# Shaping a minibinder for a winged helix-turn-helix protein

The starting design is a 64-residue minibinder that lays two helices and a loop against a winged helix-turn-helix domain-containing protein from Micromonospora. All structures and effects on binding described here come from computation, not experiment.

Target: MTYPGMPRPIGSGGLADMLRWQITTGKLAPGALMPSDRYLQESYGLSRDVVRDALTALQHEGLVVRRRGQTSRVRRVYEKQPLDMTDVAHVDTRMPSPDERDDLTERTEVGIPILVVTYVDGTVRHYPGDRWTVPGPGWPAS

Starting design: MSEEEREENARLIYEGALVAFRNGMSFEEVKEYHFYFDDDDDELNLRAFRAAYKEFLKEKEERR

This is the structural model for those sequences.
């Protein structure tokens, strides 16, 4: 991939900025393969640790999916499902703990917040924020 | 790495490469950018990558 007009990245912050720009401008499309760690090391003369730190930062921002044994990818855009608001007392949002993320029925990626839904009976449920939305009165029928 | 994990990773490579081609990246760009073939070649992954390109070309021809 060619980086038009971008300066050579310096350190992990510079690399993260360059890749973030490519993701947010659509040069690296949602769902596409990321450049490999080795490609980034070789092409820019960056150490393994610098590349890892940059990609980890993008992962925690919810832009990149990284899992052990898998190729790194740009995070997909999901069509969100509307939350059933019946008997909901309130909805909060926050980042999940690692244990909470592992316990979700719909596994979520690092860097994706959860919706914390409290019902009038005191029940609490967690929903991944990239797949669920809180519908307003104008939400189309699902 | 288990056979299931390798097959899942190859499927992810197929999907991600196909997206990249649809987004306008050339075969050479995606290959060089995403595969450093000196040390990391995996036959399953390379086949998935090439299959994605064949599918892209088929889509392009059918759209003509």
């Amino acid at each position: 991939m060619t980086y038009p007009g971008m300066p050579r990245p310096i350190g992990s912050g510079g690399l993260a900025d360059m890749l973030r720009w490519q993701i947010t401008t659509g040069k690296l499309a949602p769902g596409a393969l990321m450049p490999s760690d080795r490609y980034l090391q070789e092409s820019y003369g960056l150490s393994r640790d610098v590349v890892r730190d940059a990609l980890t930062a993008l992962q925690h921002e919810g832009l990149v999916v990284r899992r052990r044994g898998q190729t790194s990818r740009v995070r997909r855009v999901y069509e969100k499902q509307p939350l059933d608001m019946t008997d909901v007392a309130h909805v909060d949002t926050r980042m999940p703990s690692p244990d909470e993320r592992d316990d979700l029925t719909e596994r979520t990626e690092v860097g994706i917040p959860i919706l914390v839904v409290t019902y009038v009976d005191g029940t609490v449920r967690h929903y991944p924020g990239d797949r669920w939305t809180v519908p307003g009165p104008g939400w189309p029928a699902s | 790495m288990s056979e299931e994990e390798r097959e899942e990773n190859a499927r992810l490579i197929y999907e991600g490469a196909l997206v990249a081609f649809r987004n306008g990246m050339s075969f050479e760009e995606v290959k060089e950018y995403h595969f450093y073939f000196d040390d990391d070649d995996d036959e399953l992954n390379l086949r998935a990558f090439r299959a994605a390109y064949k599918e892209f070309l088929k889509e392009k021809e059918e759209r003509r």

The binder's first helix runs along target loops at G26–L33 and Q70–R73. Its second helix meets target L33–S36 and Y39, and the loop that follows reaches the target helix bearing R38 and E42.

Each trial mutates the incumbent, the best design so far, which at first is the starting design. Residues belong to the binder unless identified as the target's.

## 1. What do M1T, G16H and V19H do?

They are predicted to destabilize the complex severely, and no reliable pose emerges. In the first helix, G16 makes a backbone hydrogen bond with target L33, and V19 rests on target G31 and A32. Histidines may be too bulky for so close an approach. The change at M1, which lies against target G69, could also contribute.

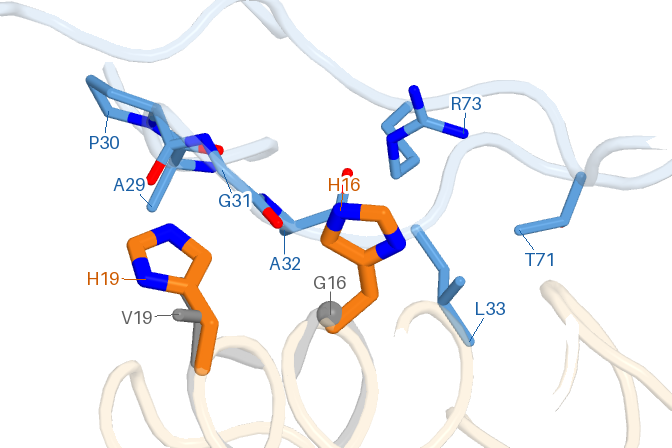
G16H and V19H laid onto the incumbent's pose near target G31–L33, with old side chains gray, new ones orange and target residues blue. The close-ups each come from a single predicted structure, whose polar contacts are dashed; the description keeps to bonds found in a majority of the models.

## 2. How does the design take N23L, E29L and H34V?

It scores far below the incumbent, with no dependable placement. N23 hydrogen-bonds to the backbone of target G26 and K27, and H34 to that of target M34. Neither hydrocarbon replacement can do the same. E29 has no lasting contact to lose.

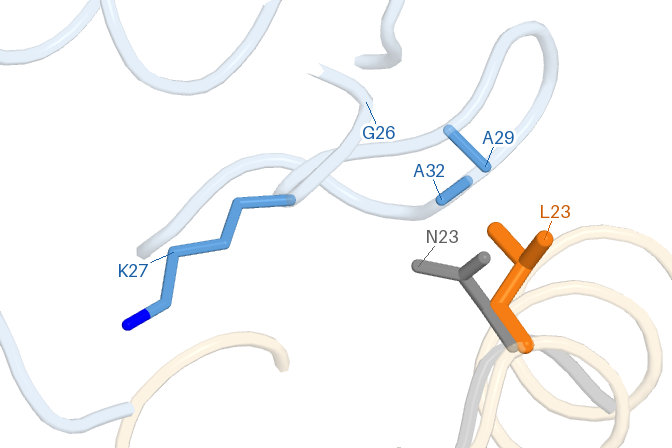
N23L laid onto the incumbent's pose beside target G26, K27 and A29.

## 3. What follows from A17Y, Y33M and D40W?

The modelled interface deteriorates sharply, leaving the pose uncertain. Methionine replaces the second-helix ring that lies against target P35 and Y39, and tryptophan cannot keep D40's salt bridge with target R38. Tyrosine also adds bulk where A17 only grazes target L33.

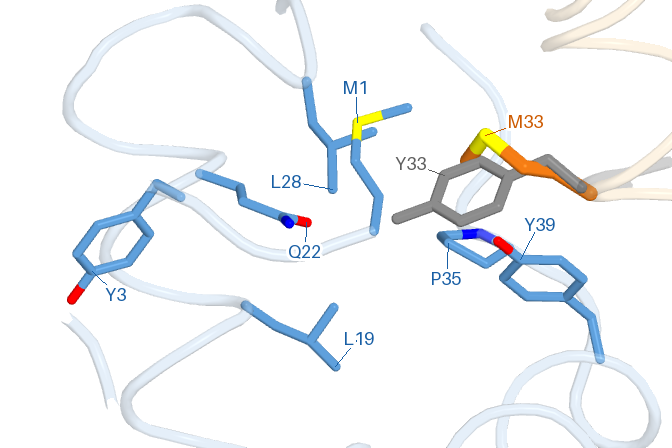
Y33M near target L28, P35 and Y39.

## 4. Where do L12N, I13S and A17E leave the design?

It comes out far behind in the prediction, without a settled pose. L12 leans on target Q70 and R73, and I13 on target T71. Making this face of the first helix polar probably sacrifices useful nonpolar packing.

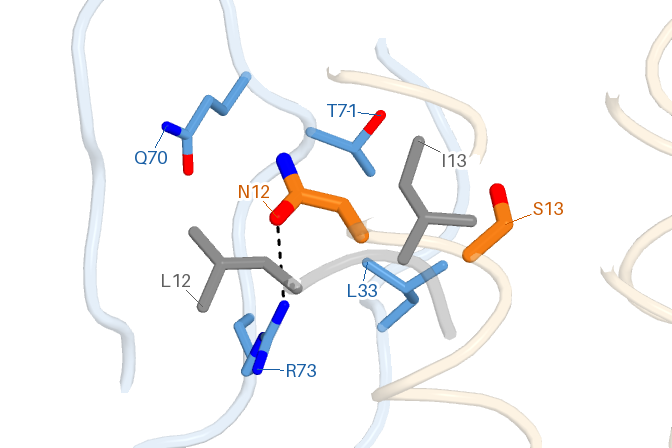
L12N and I13S beside target Q70, T71 and R73.

## 5. What is the effect of M1N, N23V and Y36R?

The complex is predicted to be much less stable, and its arrangement is unclear. Valine, like leucine earlier, lacks N23's hydrogen-bonding amide. Y36 sits against target R38 and E42, where arginine could be drawn to one and repelled by the other.

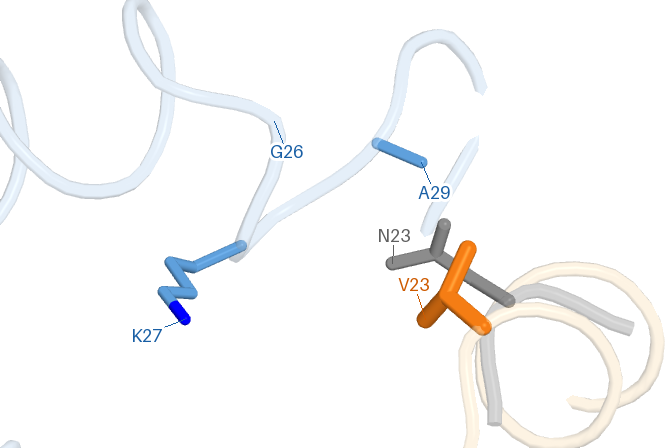
N23V beside target G26, K27 and A29.

## 6. How do A17Q, A20T and H34A fare?

They score far below the incumbent and yield no trustworthy pose. A17 and A20 just brush target L33 and A32, respectively, so larger residues might crowd that loop. H34A removes a ring resting on target L33 and M34. The three effects cannot be separated.

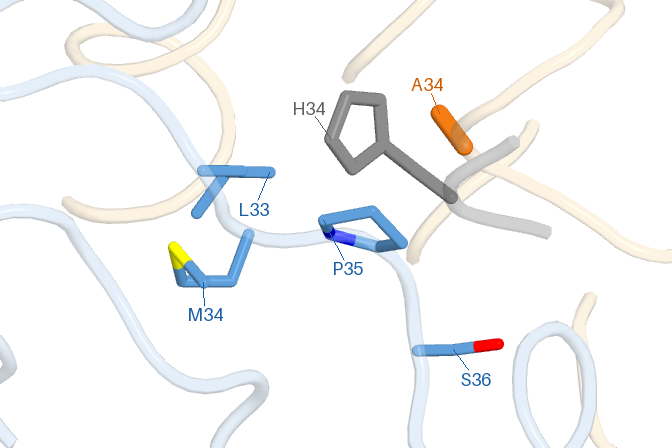
H34A beside target L33–S36.

## 7. What happens with E15R, V19T and M25L?

The modelled interface deteriorates badly, and the binder finds no clear seat. Only V19 has steady target contacts beforehand. Threonine keeps its shape but swaps a methyl for a hydroxyl, which may suit target G31 and A32 poorly. E15R also reverses a charge near target R76.

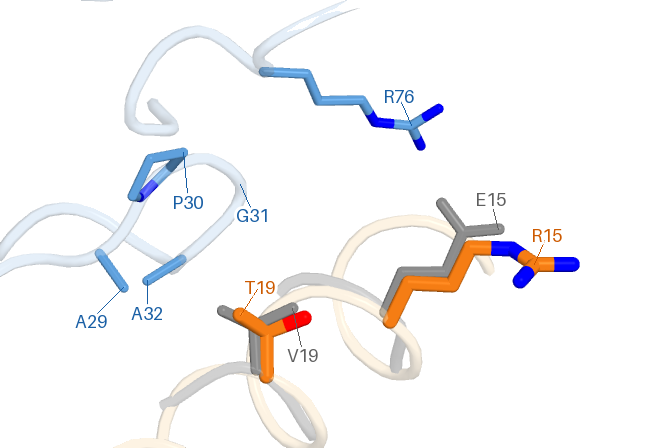
V19T and E15R laid onto the incumbent's pose near target G31, A32 and R76.

## 8. What do L12W, G16L and Y33H bring?

They leave the design far behind in the prediction, its pose unresolved. Tryptophan and leucine add bulk where the first helix meets target R73 and L33, and may hold it away. Histidine offers target P35 and Y39 a smaller, more polar ring.

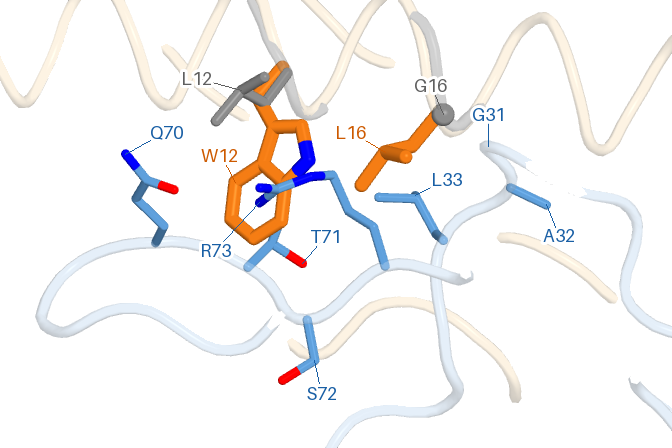
L12W and G16L laid onto the incumbent's pose near target L33, Q70 and R73.

## 9. How does the complex respond to A17V, E29N and D40N?

It is predicted to be strongly destabilized, with no credible pose. Asparagine preserves D40's size but removes the charge that pairs with target R38. Valine also puts a branched side chain, less suited to helices than alanine, close to target L33.

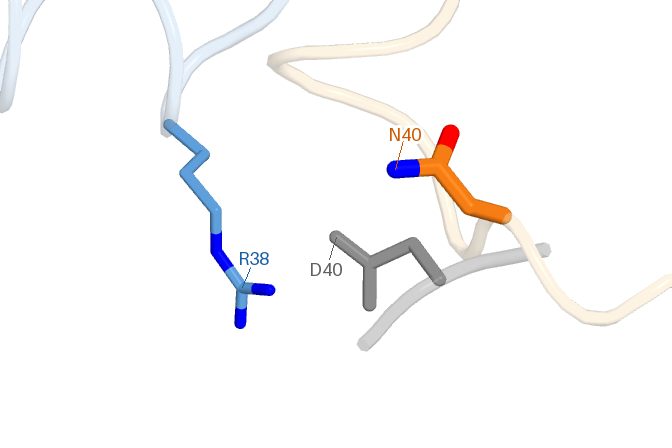
D40N laid onto the incumbent's pose beside target R38.

## 10. What comes of E8A, A20V and Y36L?

The variant scores far below the incumbent and cannot be placed reliably. E8 makes only glancing contact with target Q70. Valine, branched like the earlier threonine, may fit poorly near target A32, while leucine offers nothing polar to target R38 and E42.

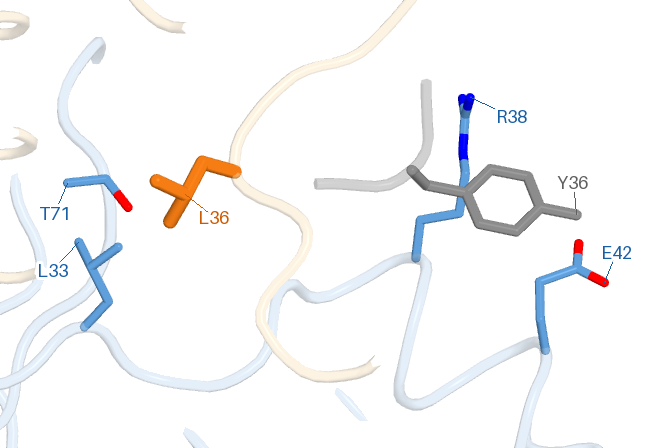
Y36L laid onto the incumbent's pose near target R38 and E42.

## 11. What about E15L, Y33S and D40L?

The modelled interface deteriorates greatly, and no firm pose remains. Serine is too short to cover target P35 and Y39 as tyrosine does, and leucine again removes the charge facing target R38. Either loss could matter, as could dropping the acid at E15.

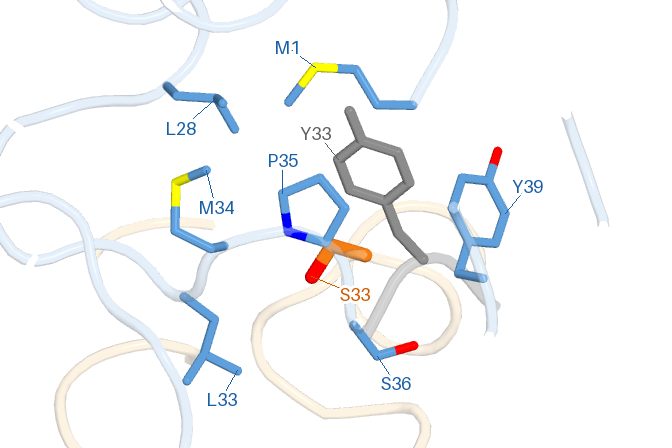
Y33S laid onto the incumbent's pose near target P35, S36 and Y39.

## 12. What difference do G16A, E32A and Y33F make?

The design comes out far behind in the prediction, although it does hold a pose. A16 keeps the backbone bond to target L33 and packs against target A32, L33 and R73. F33 retains the contacts with target P35 and Y39 and adds a hydrogen bond from its backbone to target S36.

Meanwhile, position 32 nearly loses touch with target Y39, and N23 loses its bond to target K27. The methyl at 16 may nudge the helix, but these contacts do not fully explain so large a drop.

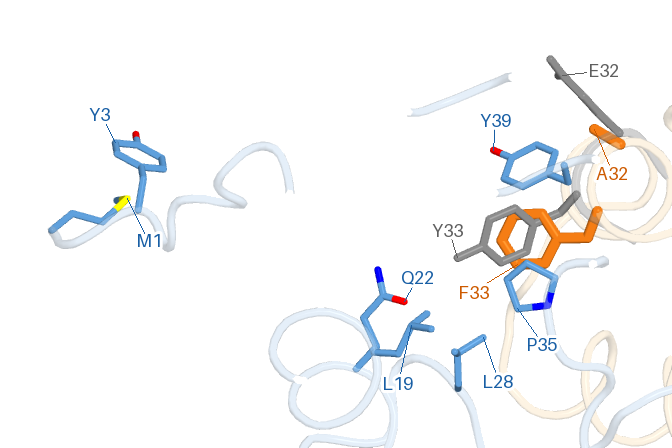
Y33F and E32A near target L28, P35 and Y39.

## 13. How do L12I, Y33F and H34A play out?

The design comes out ahead in the prediction and becomes the incumbent, carrying all three mutations forward. I12 maintains the packing on target Q70 and R73. F33 keeps tyrosine's contacts, reaches target M1 and again adds the bond to target S36. N9 gains a further hydrogen bond to target T71.

A34 gives up histidine's packing and its bond to target M34, so those are dispensable here. Y33F and H34A have each appeared in a losing combination, which shows how little a grouped result says about one mutation.

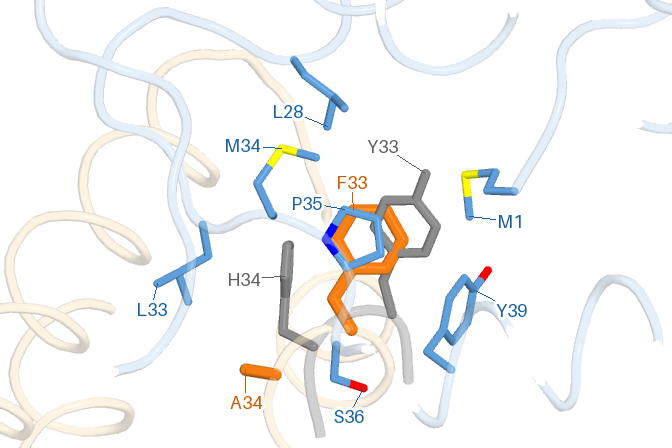
Y33F and H34A beside target L33–S36 and Y39.

## 14. What do N9R, F33I and Y36W do?

They are predicted to destabilize the complex heavily, leaving its geometry in doubt. Arginine is probably too long to reproduce N9's bonds to target T71. Isoleucine lacks the flat ring that meets target P35 and Y39, and tryptophan adds bulk by target R38, Y39 and E42.

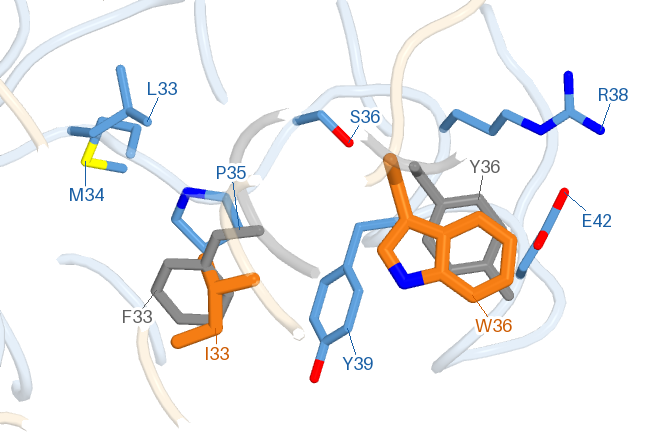
Y36W and F33I near target P35, R38, Y39 and E42.

## 15. Where do N9L, G16F and D39Y lead?

The result scores far below the incumbent, with no convincing pose. Leucine has no amide to offer target T71, and phenylalanine likely crowds the close approach to target L33. D39Y also removes an acid at the edge of target R38.

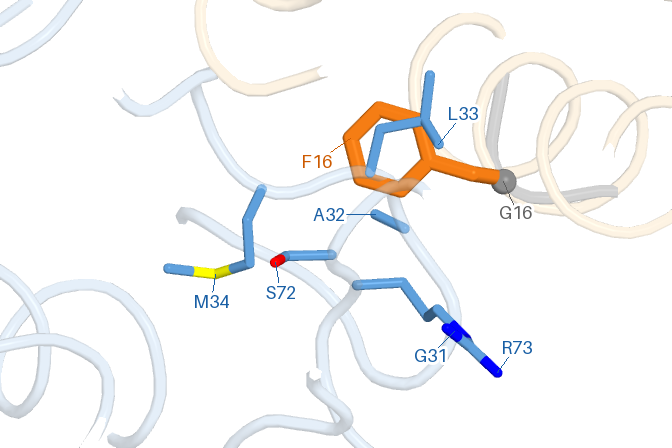
G16F laid onto the incumbent's pose near target A32, L33 and R73.

## 16. What follows from E8N, Y36D and D38S?

The modelled interface deteriorates steeply, and the binder's position is undetermined. E8 and D38 have little or no target contact beforehand. Aspartate at 36 could attract target R38 but might be repelled by target E42.

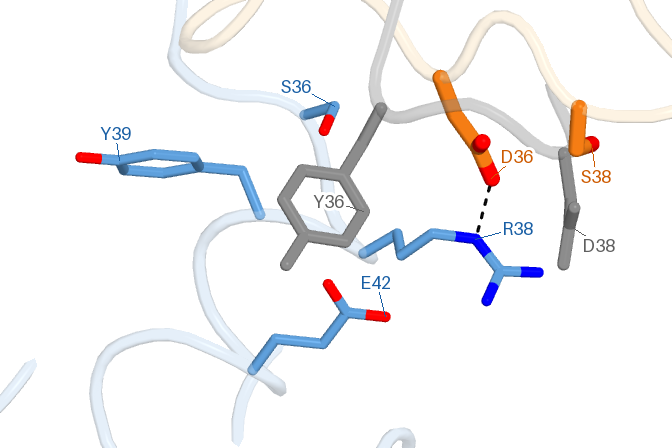
Y36D and D38S near target R38, Y39 and E42.

## 17. How do N9Q, I13A and E32A fare?

They fall far behind in the prediction and give no secure pose. Glutamine keeps N9's amide but extends it by a carbon, perhaps spoiling its alignment with target T71. The alanines trim I13's light contact with target L33 and T71 and shorten the side chain lying on target Y39.

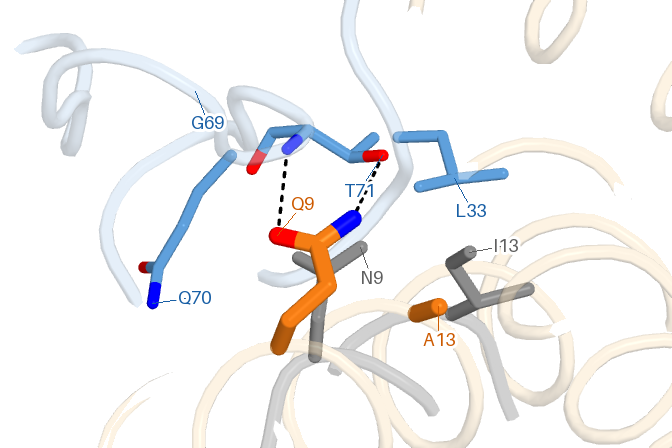
N9Q and I13A near target L33, Q70 and T71.

## 18. What is the effect of E29S, V30Y and D38E?

The variant scores below the incumbent. Y30, in the second helix, packs against target L33 and bonds to its backbone, where valine only grazed it. S29 loses a faint contact with target M1, and E38 just reaches target R38.

Elsewhere, hydrogen bonds vanish between G16 and target L33, N23 and target G26, and F33's backbone and target S36. The new contact appears to come at the expense of the wider fit.

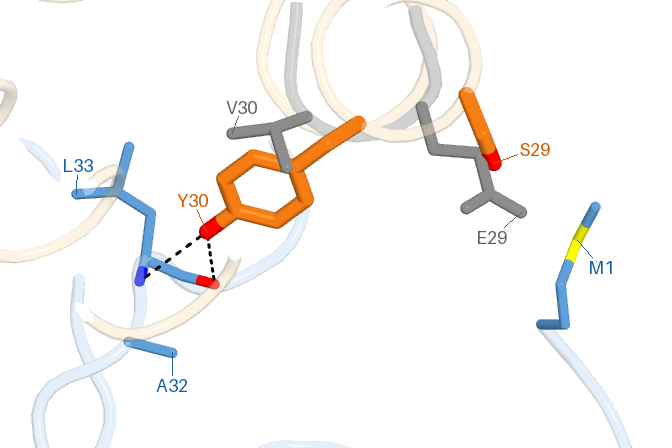
V30Y and E29S near target M1, A32 and L33.

## 19. What happens with A20S, E32A and Y36G?

The modelled interface improves, and all three mutations enter the new incumbent. S20 hydrogen-bonds to the backbone of target L33, while G16's bond to that residue disappears. Serine supplies a hydroxyl without the branching of threonine or valine. Alanine at 32 still packs on target Y39.

G36 gives up tyrosine's packing, but F35's backbone now bonds to target R38, and F37 settles against target Y39. Glycine's flexibility may let the loop rearrange, though no mutation is tested alone.

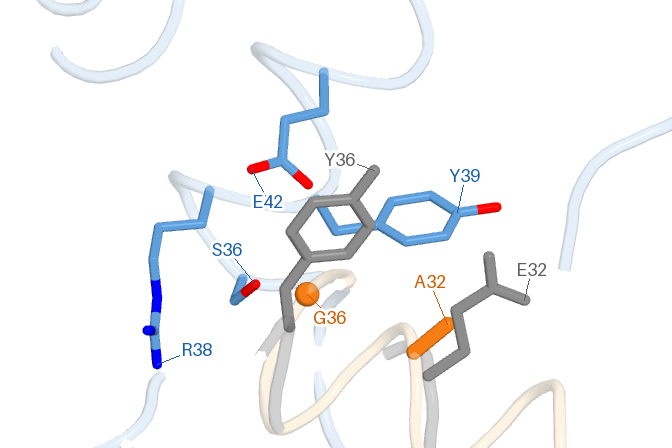
Y36G and E32A near target S36, R38, Y39 and E42.

## The best design

The design from trial 19 is the overall best. It carries L12I, A20S, E32A, Y33F, H34A and Y36G, has a well-defined predicted interface and scores far above the start.

Final design: MSEEEREENARIIYEGALVSFRNGMSFEEVKAFAFGFDDDDDELNLRAFRAAYKEFLKEKEERR

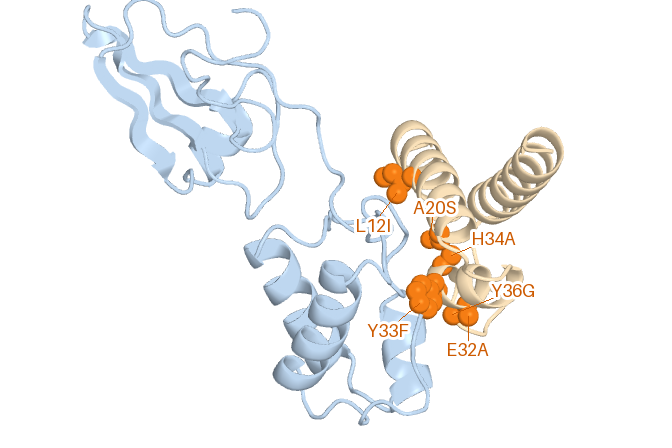
The final complex, with the target pale blue, the binder pale orange and side chains that differ from the start as orange spheres.

## What this target wants from a binder

Along the first helix, the predictions favor short polar side chains that reach the target's backbone: N9 for target T71, S20 for target L33, and N23 for target G26 and K27. Between them belong medium-sized nonpolar residues, with I12 and I13 against target Q70, T71 and R73, and V19 against target G31 and A32. E15 adds a salt bridge with target R76 in the final model.

In the second helix and loop, they favor an aromatic ring at 33, with phenylalanine covering target L28, P35 and Y39 while its backbone bonds to target S36. Small residues at 32, 34 and 36 work in combination, accompanied by F35's backbone bond to target R38 and F37's packing on target Y39 and E42.

The predictions argue against enlarging G16 or A17, branching at 20, replacing N9 or N23, and putting a non-aromatic or more polar residue at 33. Every variant that replaces D40 also scores poorly, although its salt bridge is not among the final contacts, and D38 remains close to the like charge of target E42. Because the mutations always come in groups, each of these preferences is an inference.